User: The target is an HD domain-containing protein from Marinitoga.

Target sequence: MVNIEEKIFEFLYTLELDITHDLGHIKRVTHNARIIAEKEGGNLSIVTYAALLHDIAKKDEVDGKIKDHALEGAQRAEDFLNRLNYKNASDVAFCIASHKLKKTNILEANILIDADRLDLLGHIGLARVLMNKKRKSIEEHIEYIEKKILLIPQNMNTETGKKIALEKIKIIIDFVNNIKKEIKNTYN

Starting minibinder: DDDDDDSDFDARLRLAERILESLKRGLKELKRKSDDDDDDDDREQIELYKKLIAYAEEKIKRYKEAR

A model of the two together, with the target as the first chain:
Amino acid sequence: MVNIEEKIFEFLYTLELDITHDLGHIKRVTHNARIIAEKEGGNLSIVTYAALLHDIAKKDEVDGKIKDHALEGAQRAEDFLNRLNYKNASDVAFCIASHKLKKTNILEANILIDADRLDLLGHIGLARVLMNKKRKSIEEHIEYIEKKILLIPQNMNTETGKKIALEKIKIIIDFVNNIKKEIKNTYN
Amino acid sequence: DDDDDDSDFDARLRLAERILESLKRGLKELKRKSDDDDDDDDREQIELYKKLIAYAEEKIKRYKEAR
């Protein structure tokens, strides 16, 4: 019997991912997806394999070689899993293809969407958001956090994802409140 | 043990068809909301739904041709 998860890790280690940060992200999203699936139901192997494989085309997108890592990654993941005779390869591919959607009507895809969003929260999520070089100032980061990040809990697709998001958002709310006070306390 | 490859293939096709139907319903509902709420995020989601529908249709076509 082929150990599919072991083969997925072997495959991941052959990829030129964006360094340990990308592999760390993949592992955290997989952890989140499994926690949500254990409480919400859904096929655990589908969510696990989808989370592990969801960013395999991301470096090619960053390098400008492809337009959409979700669609390309879905095709690559399906081909890979089909070669291993995994019966639910198309389900995994759908989860990966749809992980940029706000929601779907498929539980496992919604679990992946929630699990990926959770990695924008907590201390690690805040650090990841602040490291994004698209935003050129502290004020632009604060605006992005208020307009997008603070809405994550209410936009979760699962109750478990929402509960986890509500705990992890607390330090981000505190950060925003305190940094806005510091901005006001400046020489004019 | 006994492996039913024909049943597994048909199950993949039926699932892909249900996913396509789900995507089409989701797109229709999103378009209705977008007409009422001029939101750029909704336009991006509409384009993603269209790409996913095309992806699912291509998969269904390939499965039917392989039968």

Nothing here is measured in a lab: every structure and effect is a computational prediction.

What does changing the binder's leucine 52 to tyrosine do?

Advisor: Predicted affinity stays about level. Position 52 is in the binder's second helix, but neither version settles reliably on the target, so there are no contacts to compare. The starting design remains the incumbent.

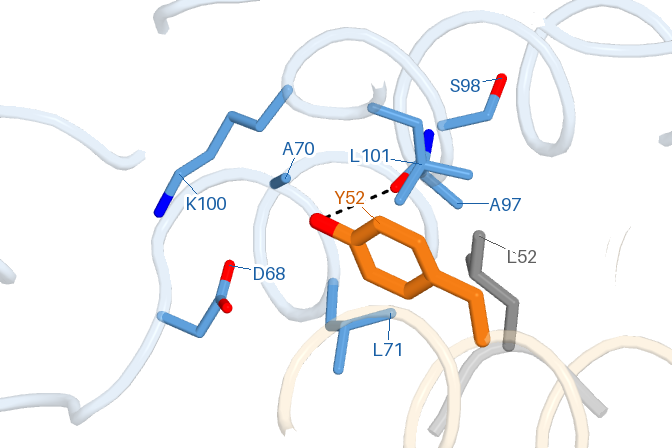
Leucine 52 to tyrosine near target Leu71, Ala97 and Leu101, with the old side chain gray, the new one orange and target residues blue. Here and below, any dashes link polar atoms that lie close in one sampled model; some don't hold up in repeat predictions, and the text doesn't count them.

User: And aspartate 8 to glutamate?

Advisor: The change is computed to be neutral. The longer acid, in the first helix, only grazes target Lys87, and it is not kept.

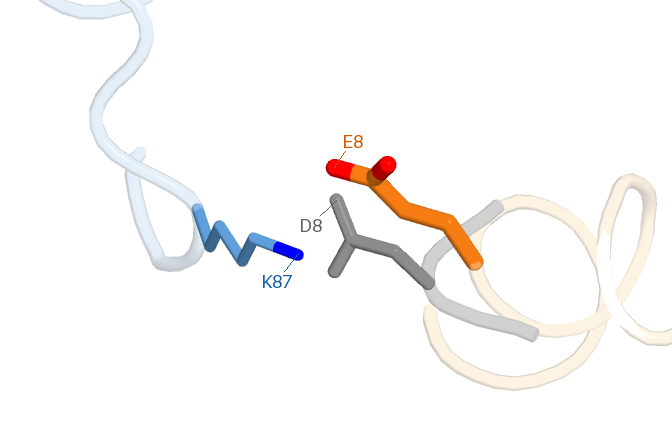
Aspartate 8 to glutamate, with target Lys87.

User: How about arginine 12 to lysine?

Advisor: The modelled interface improves, and this mutant becomes the incumbent. The design now has a discernible pose, with Lys12 on the first helix brushing target Asn82 and Ser90. Such light contact explains little, though shedding arginine's bulky tip may ease the approach.

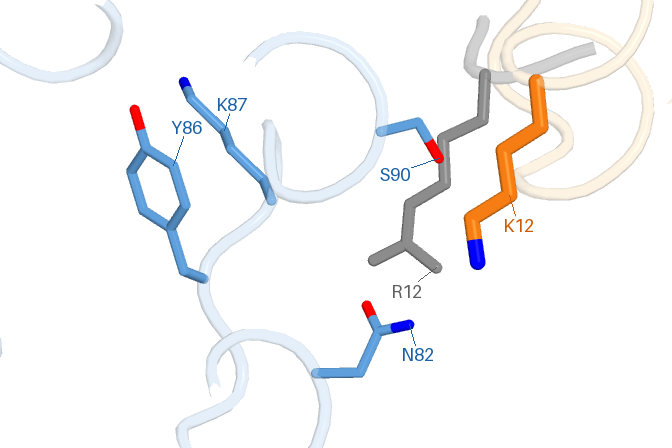
Arginine 12 to lysine, with target Asn82, Lys87 and Ser90.

User: What about isoleucine 19 to valine?

Advisor: Predicted affinity rises sharply, so Val19 is carried forward. Isoleucine rests on target Phe94, while valine touches both Phe94 and Ile106. Binder Leu15 and Ala16 also settle onto Phe94, and binder Asp41 pairs with target Lys102, although binder Lys51 leaves target Leu71. Removing one carbon probably lets the first helix sit closer around the aromatic ring.

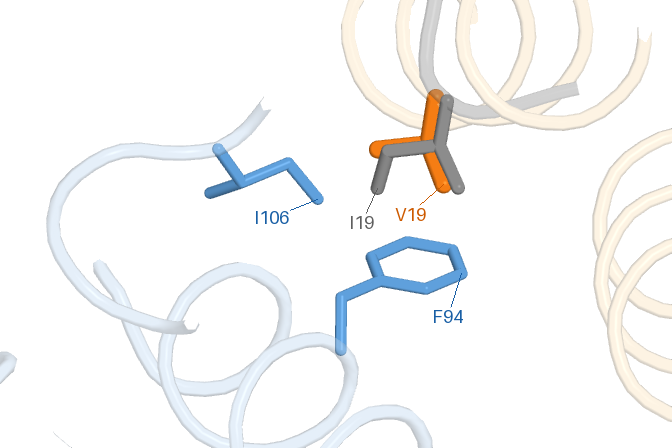
Isoleucine 19 to valine, with target Phe94 and Ile106.

User: Tyrosine 55 to methionine?

Advisor: This is predicted to destabilize the complex severely. From the second helix, Tyr55 covers a hydrophobic patch formed by target Leu71, Phe94 and Ala97. With methionine, no dependable pose remains, suggesting that a flexible chain cannot replace the broad, rigid ring. The incumbent stands.

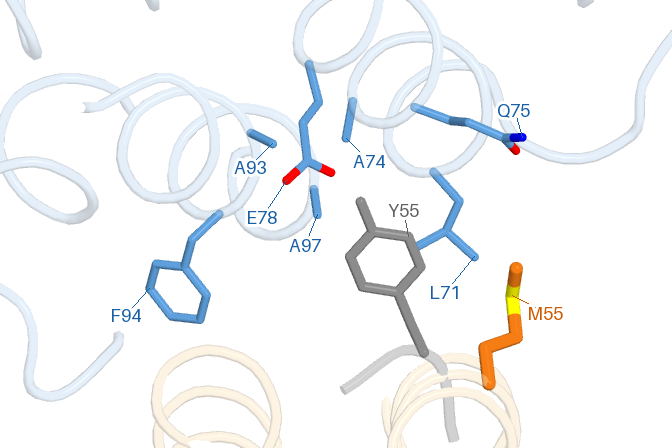
Tyrosine 55 to methionine, with target Leu71, Phe94 and Ala97.

User: What happens with arginine 25 to glutamate?

Advisor: Predicted affinity hardly moves, and arginine stays. This first-helix residue only skims target Asn105, and glutamate makes no lasting contact. The salt bridge from binder Asp41 to target Lys102 also disappears, so it seems dispensable.

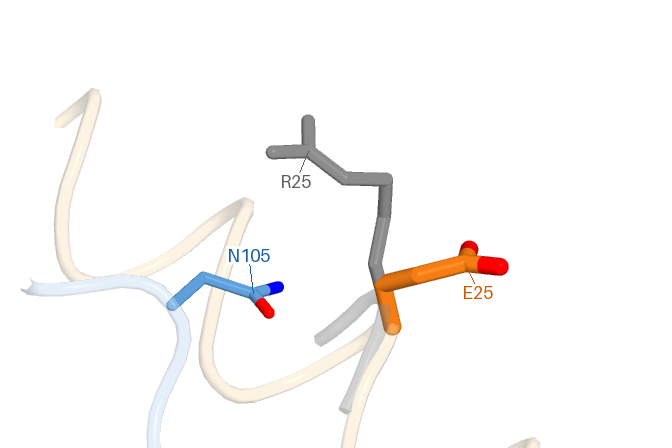
Arginine 25 to glutamate, with target Asn105.

User: And alanine 16 to glycine?

Advisor: The modelled interface deteriorates badly, so alanine is retained. Its methyl group lies against target Phe94. Glycine gives up that contact, and binder Leu15 loses the ring too. Both the missing methyl and glycine's tendency to loosen helices could contribute.

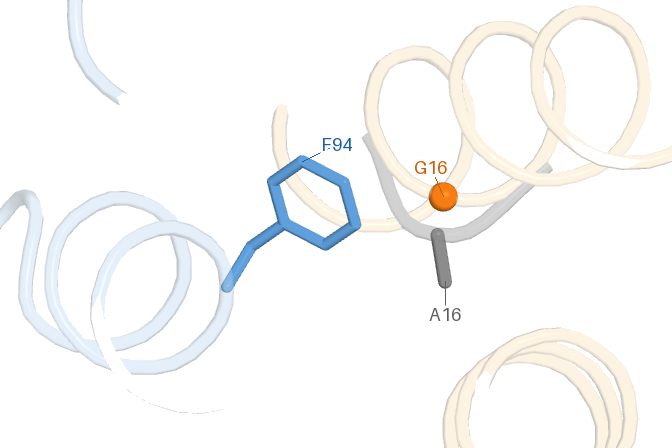
Alanine 16 to glycine, with target Phe94.

User: How does glycine 26 to threonine fare?

Advisor: It is computed to be strongly unfavorable and is discarded. Gly26, in the first helix, has no stable target contact. Threonine just reaches target Asn105, and binder Ser22 gains packing there. These contacts do not explain the loss, but a branched side chain may fit this part of the helix poorly.

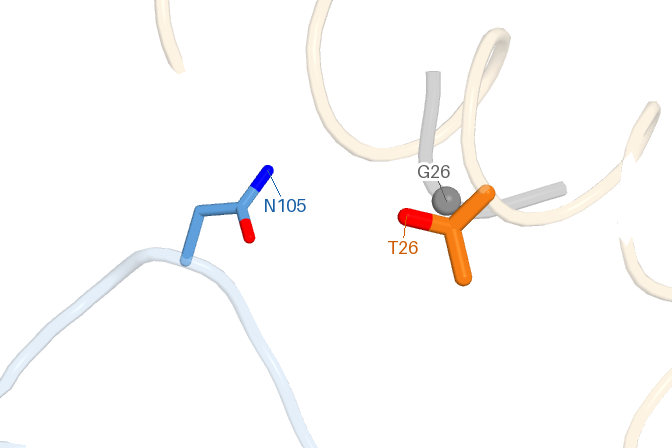
Glycine 26 to threonine, with target Asn105.

User: Serine 22 to aspartate?

Advisor: This change is predicted to stabilize the complex and joins the incumbent. Serine, on the first helix, hydrogen-bonds to Asn105 in a target loop. Aspartate keeps the bond and also packs against that residue, plausibly giving a snugger polar fit. The gain comes despite binder Tyr49 losing its hydrogen bond to the backbone of target Lys103.

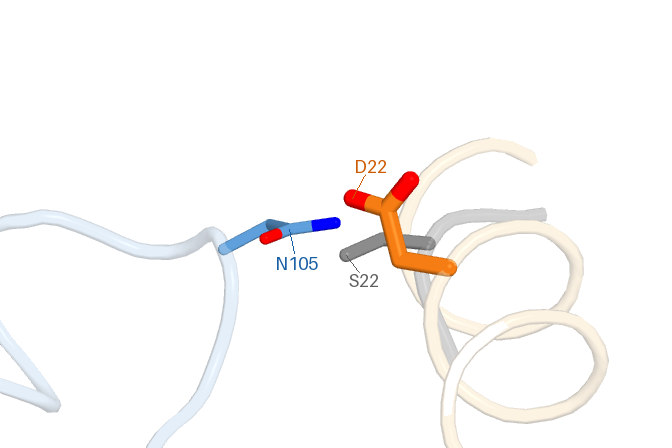
Serine 22 to aspartate, with target Asn105.

User: What about aspartate 8 to asparagine, alanine 16 to isoleucine and tyrosine 63 to alanine together?

Advisor: Predicted affinity falls steeply, and none is kept. Position 8 has no persistent contact either way. Ile16 lacks alanine's contact with target Phe94, and binder Leu15 comes away from target Asp91 and Phe94. On the second helix, Ala63 cannot make tyrosine's hydrogen bonds to target Glu78 and Ser90. Crowding at 16 and the lost bonds are both plausible causes, but this mutant cannot separate them.

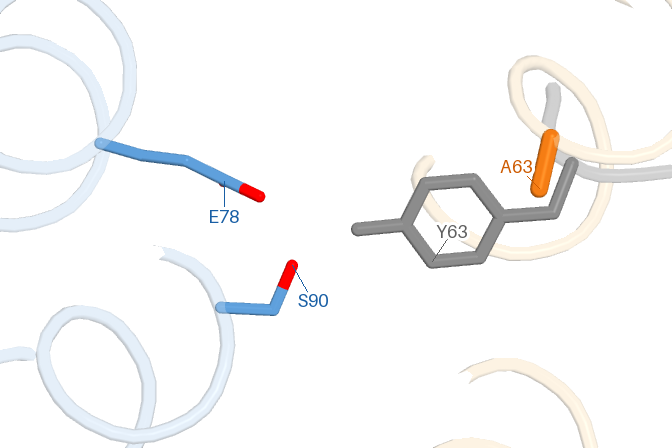
Tyrosine 63 to alanine, with target Glu78 and Ser90.

User: And lysine 12 to serine, leucine 48 to tyrosine and lysine 51 to arginine?

Advisor: The combination is computed to be favorable, and all three enter the incumbent. Where Lys12 only brushed the target, serine hydrogen-bonds to target Ser90, while binder Tyr63 loses its bond to that residue.

In the second helix, Tyr48 keeps leucine's packing on target Lys100, adds Leu101 and hydrogen-bonds to the backbone of Ala97. Lys51 was in faint contact with target Asp68 and Leu71, whereas arginine forms a salt bridge with Asp68 and lies against Lys67, despite the like charge. Each change could help, but none can be credited alone.

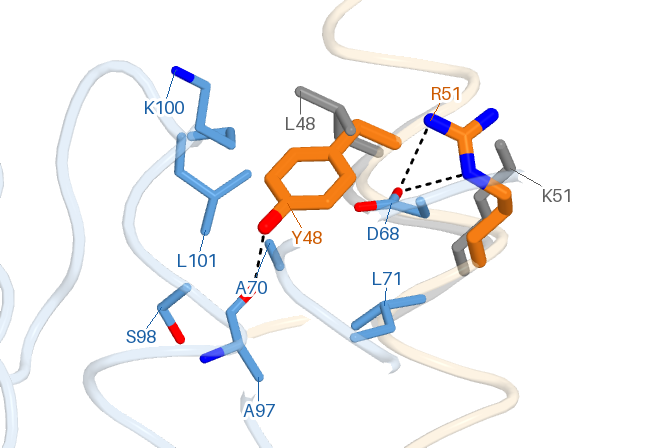
Leucine 48 to tyrosine and lysine 51 to arginine, with target Asp68, Ala97, Lys100 and Leu101.

User: What does leucine 52 to threonine do?

Advisor: The modelled interface is about as good as before, and leucine stays. Leu52 packs against target Ala97, Ser98 and Leu101, while the smaller threonine only grazes these and Leu71. Binder Tyr48 loses its Ala97 bond and Leu101 contact. Possibly in compensation, binder Tyr49 regains the target Lys103 backbone and binder Tyr55 reaches target Ala74.

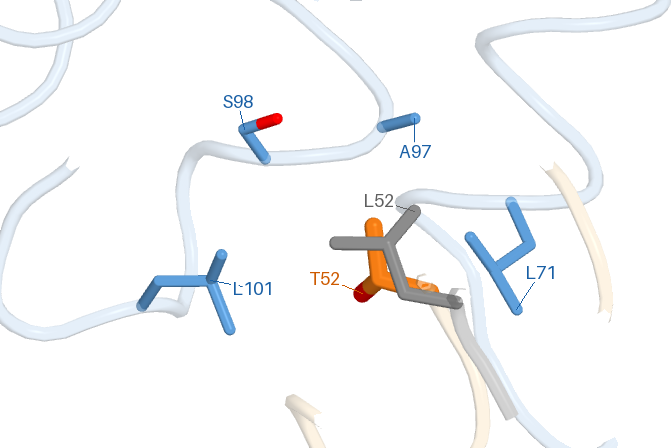
Leucine 52 to threonine, with target Leu71, Ala97, Ser98 and Leu101.

User: And leucine 52 to tyrosine, on the present incumbent?

Advisor: Here predicted affinity falls, so the mutant is set aside. Tyrosine keeps leucine's contacts and adds packing and a backbone hydrogen bond with target Phe94. Binder Tyr48 loses its hold on target Ala97 and Leu101, but that also happens harmlessly with threonine. Perhaps accommodating the long ring and its hydroxyl strains the fit, a cost the unsettled starting design could not reveal.

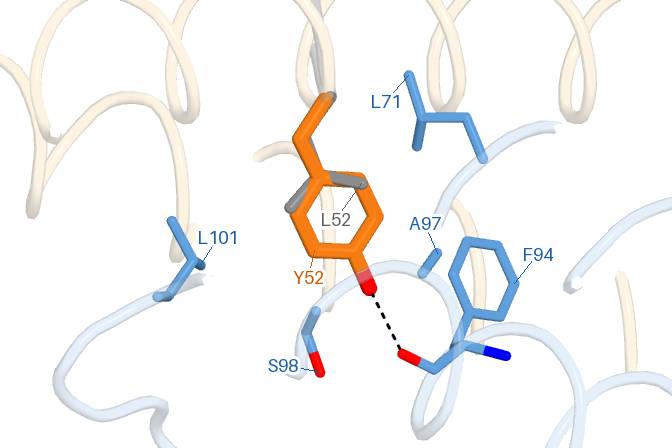
Leucine 52 to tyrosine, with target Phe94, Ala97, Ser98 and Leu101.

User: How about aspartate 42 to tryptophan, glutamine 45 to leucine and tyrosine 55 to asparagine?

Advisor: Together they are predicted to destabilize the complex greatly, and the incumbent holds. All three lie in the second helix. Asp42 forms a salt bridge with target Lys102, Gln45 hydrogen-bonds to the backbone of target Lys100 and Lys102, and Tyr55 covers the hydrophobic patch. The replacements are chemically ill-suited to those roles, and the mutant has no reliable pose. Losing the ring at 55 might suffice, as with methionine, so the cost of the other two is unknown.

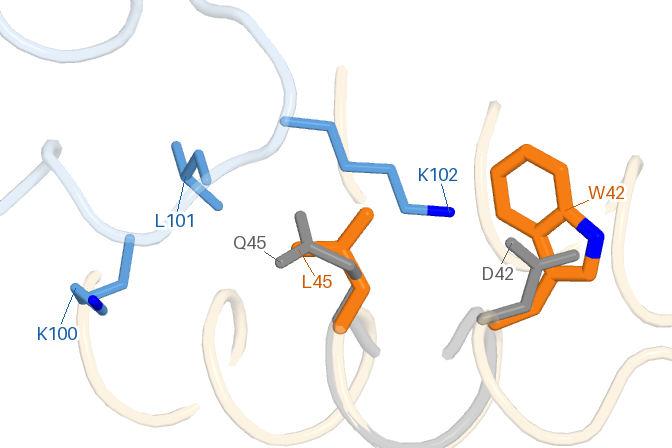
Glutamine 45 to leucine and aspartate 42 to tryptophan, laid onto the earlier design's pose, with target Lys100, Leu101 and Lys102.

User: Leucine 52 to phenylalanine?

Advisor: Predicted affinity is essentially unchanged, and leucine remains. The ring adds target Leu71 and Phe94 to leucine's contacts, and binder Tyr48 also reaches Leu71. However, binder Gln45 loses its bond to target Lys102, and binder Tyr55 leaves target Ala97. Since phenylalanine is tolerated, the hydroxyl looks like tyrosine's liability here.

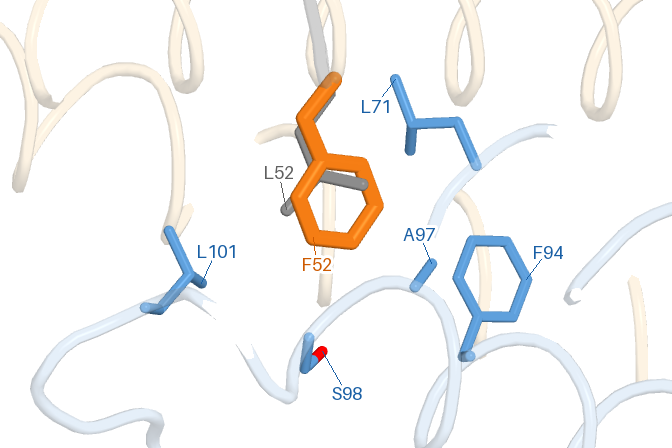
Leucine 52 to phenylalanine, with target Leu71, Phe94, Ala97 and Leu101.

User: What about aspartate 8 to isoleucine, leucine 52 to phenylalanine and tyrosine 55 to phenylalanine?

Advisor: The set is computed to be neutral and is not adopted. Ile8 gains packing on target Lys87, and Phe52 spreads out as before. Phe55 holds target Leu71 and Phe94, trading Ala97 for Ala74. Binder Leu15 loses target Ser90, and binder Gln45 again loses its Lys102 bond. At least in this combination, position 55 appears to manage without its hydroxyl.

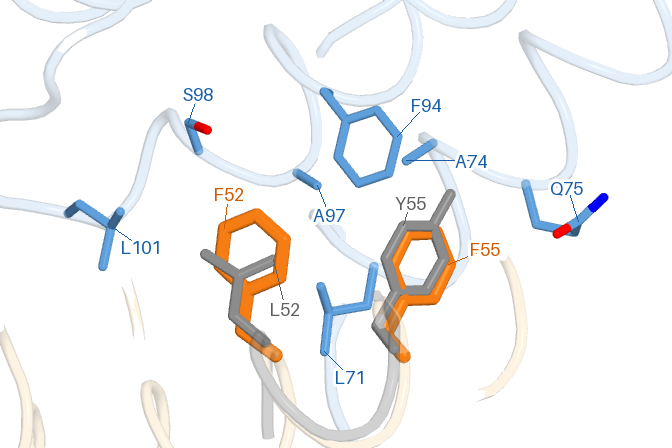
Tyrosine 55 to phenylalanine and leucine 52 to phenylalanine, with target Leu71, Ala74, Phe94 and Ala97.

User: And glycine 26 to serine?

Advisor: The modelled interface neither improves nor deteriorates appreciably, so glycine stays. Serine lightly touches target Asn105, as threonine does in the earlier mutant. That points to threonine's extra methyl branch as the likely problem.

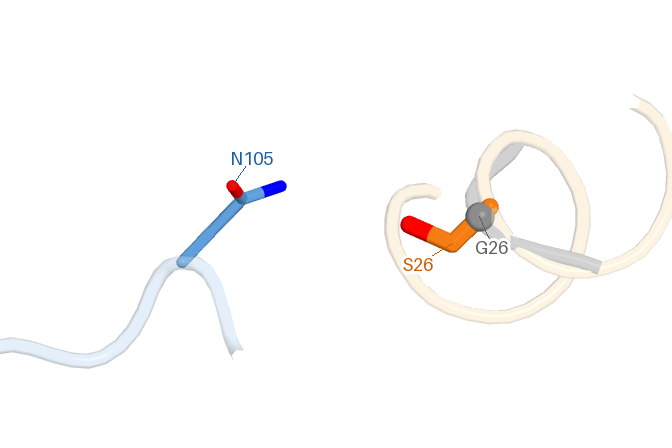
Glycine 26 to serine, with target Asn105.

User: Aspartate 6 to arginine, lysine 31 to glutamate and glutamate 58 to glutamine?

Advisor: Predicted affinity holds steady, and the incumbent is unchanged. These positions, in a loop, the first helix and the second helix respectively, make no lasting target contact before or after, which probably explains why their charges matter so little.

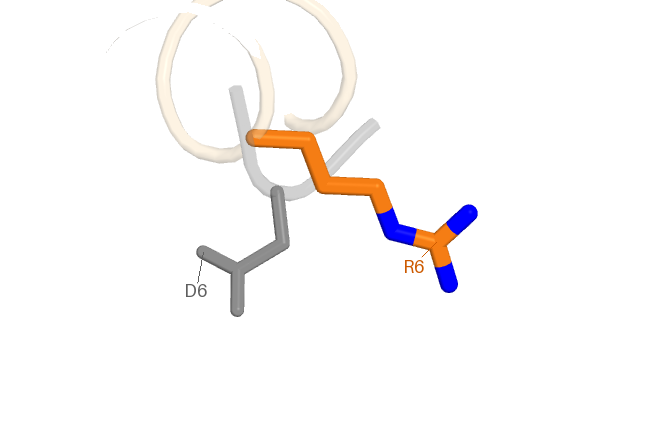
Aspartate 6 to arginine, with no target residue close enough to be drawn.

User: Which design comes out best, and what does this target want?

Advisor: The best carries Ser12, Val19, Asp22, Tyr48 and Arg51. Its modelled interface is confident and far better than the starting design's.

Final sequence: DDDDDDSDFDASLRLAERVLEDLKRGLKELKRKSDDDDDDDDREQIEYYKRLIAYAEEKIKRYKEAR

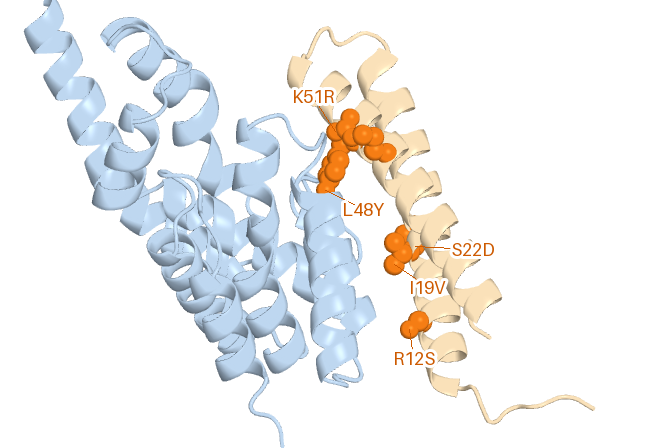
The whole final complex, with the target pale blue, the binder pale orange and side chains that differ from the start as orange spheres.

The predictions favor a close hydrophobic fit around target Phe94, using binder Leu15, a small alanine at 16, valine at 19 and an aromatic ring at 55. Binder position 52, over target Ala97, Ser98 and Leu101, accepts leucine, threonine or phenylalanine.

Around that core, they favor polar partners: Asp22 beside target Asn105 and, as a group, Ser12 at target Ser90, Tyr48 at the target Ala97 backbone and Arg51 at target Asp68. In the model, binder Asp42 and Gln45 also hold the target's Lys100 to Lys102 loop, while binder Lys59 and Tyr63 engage target Glu78, though none is changed on its own.

The predictions argue against losing the ring at 55, glycine or possibly bulk at 16, threonine at 26 and tyrosine at 52. Altering charges away from the interface brings no predicted gain.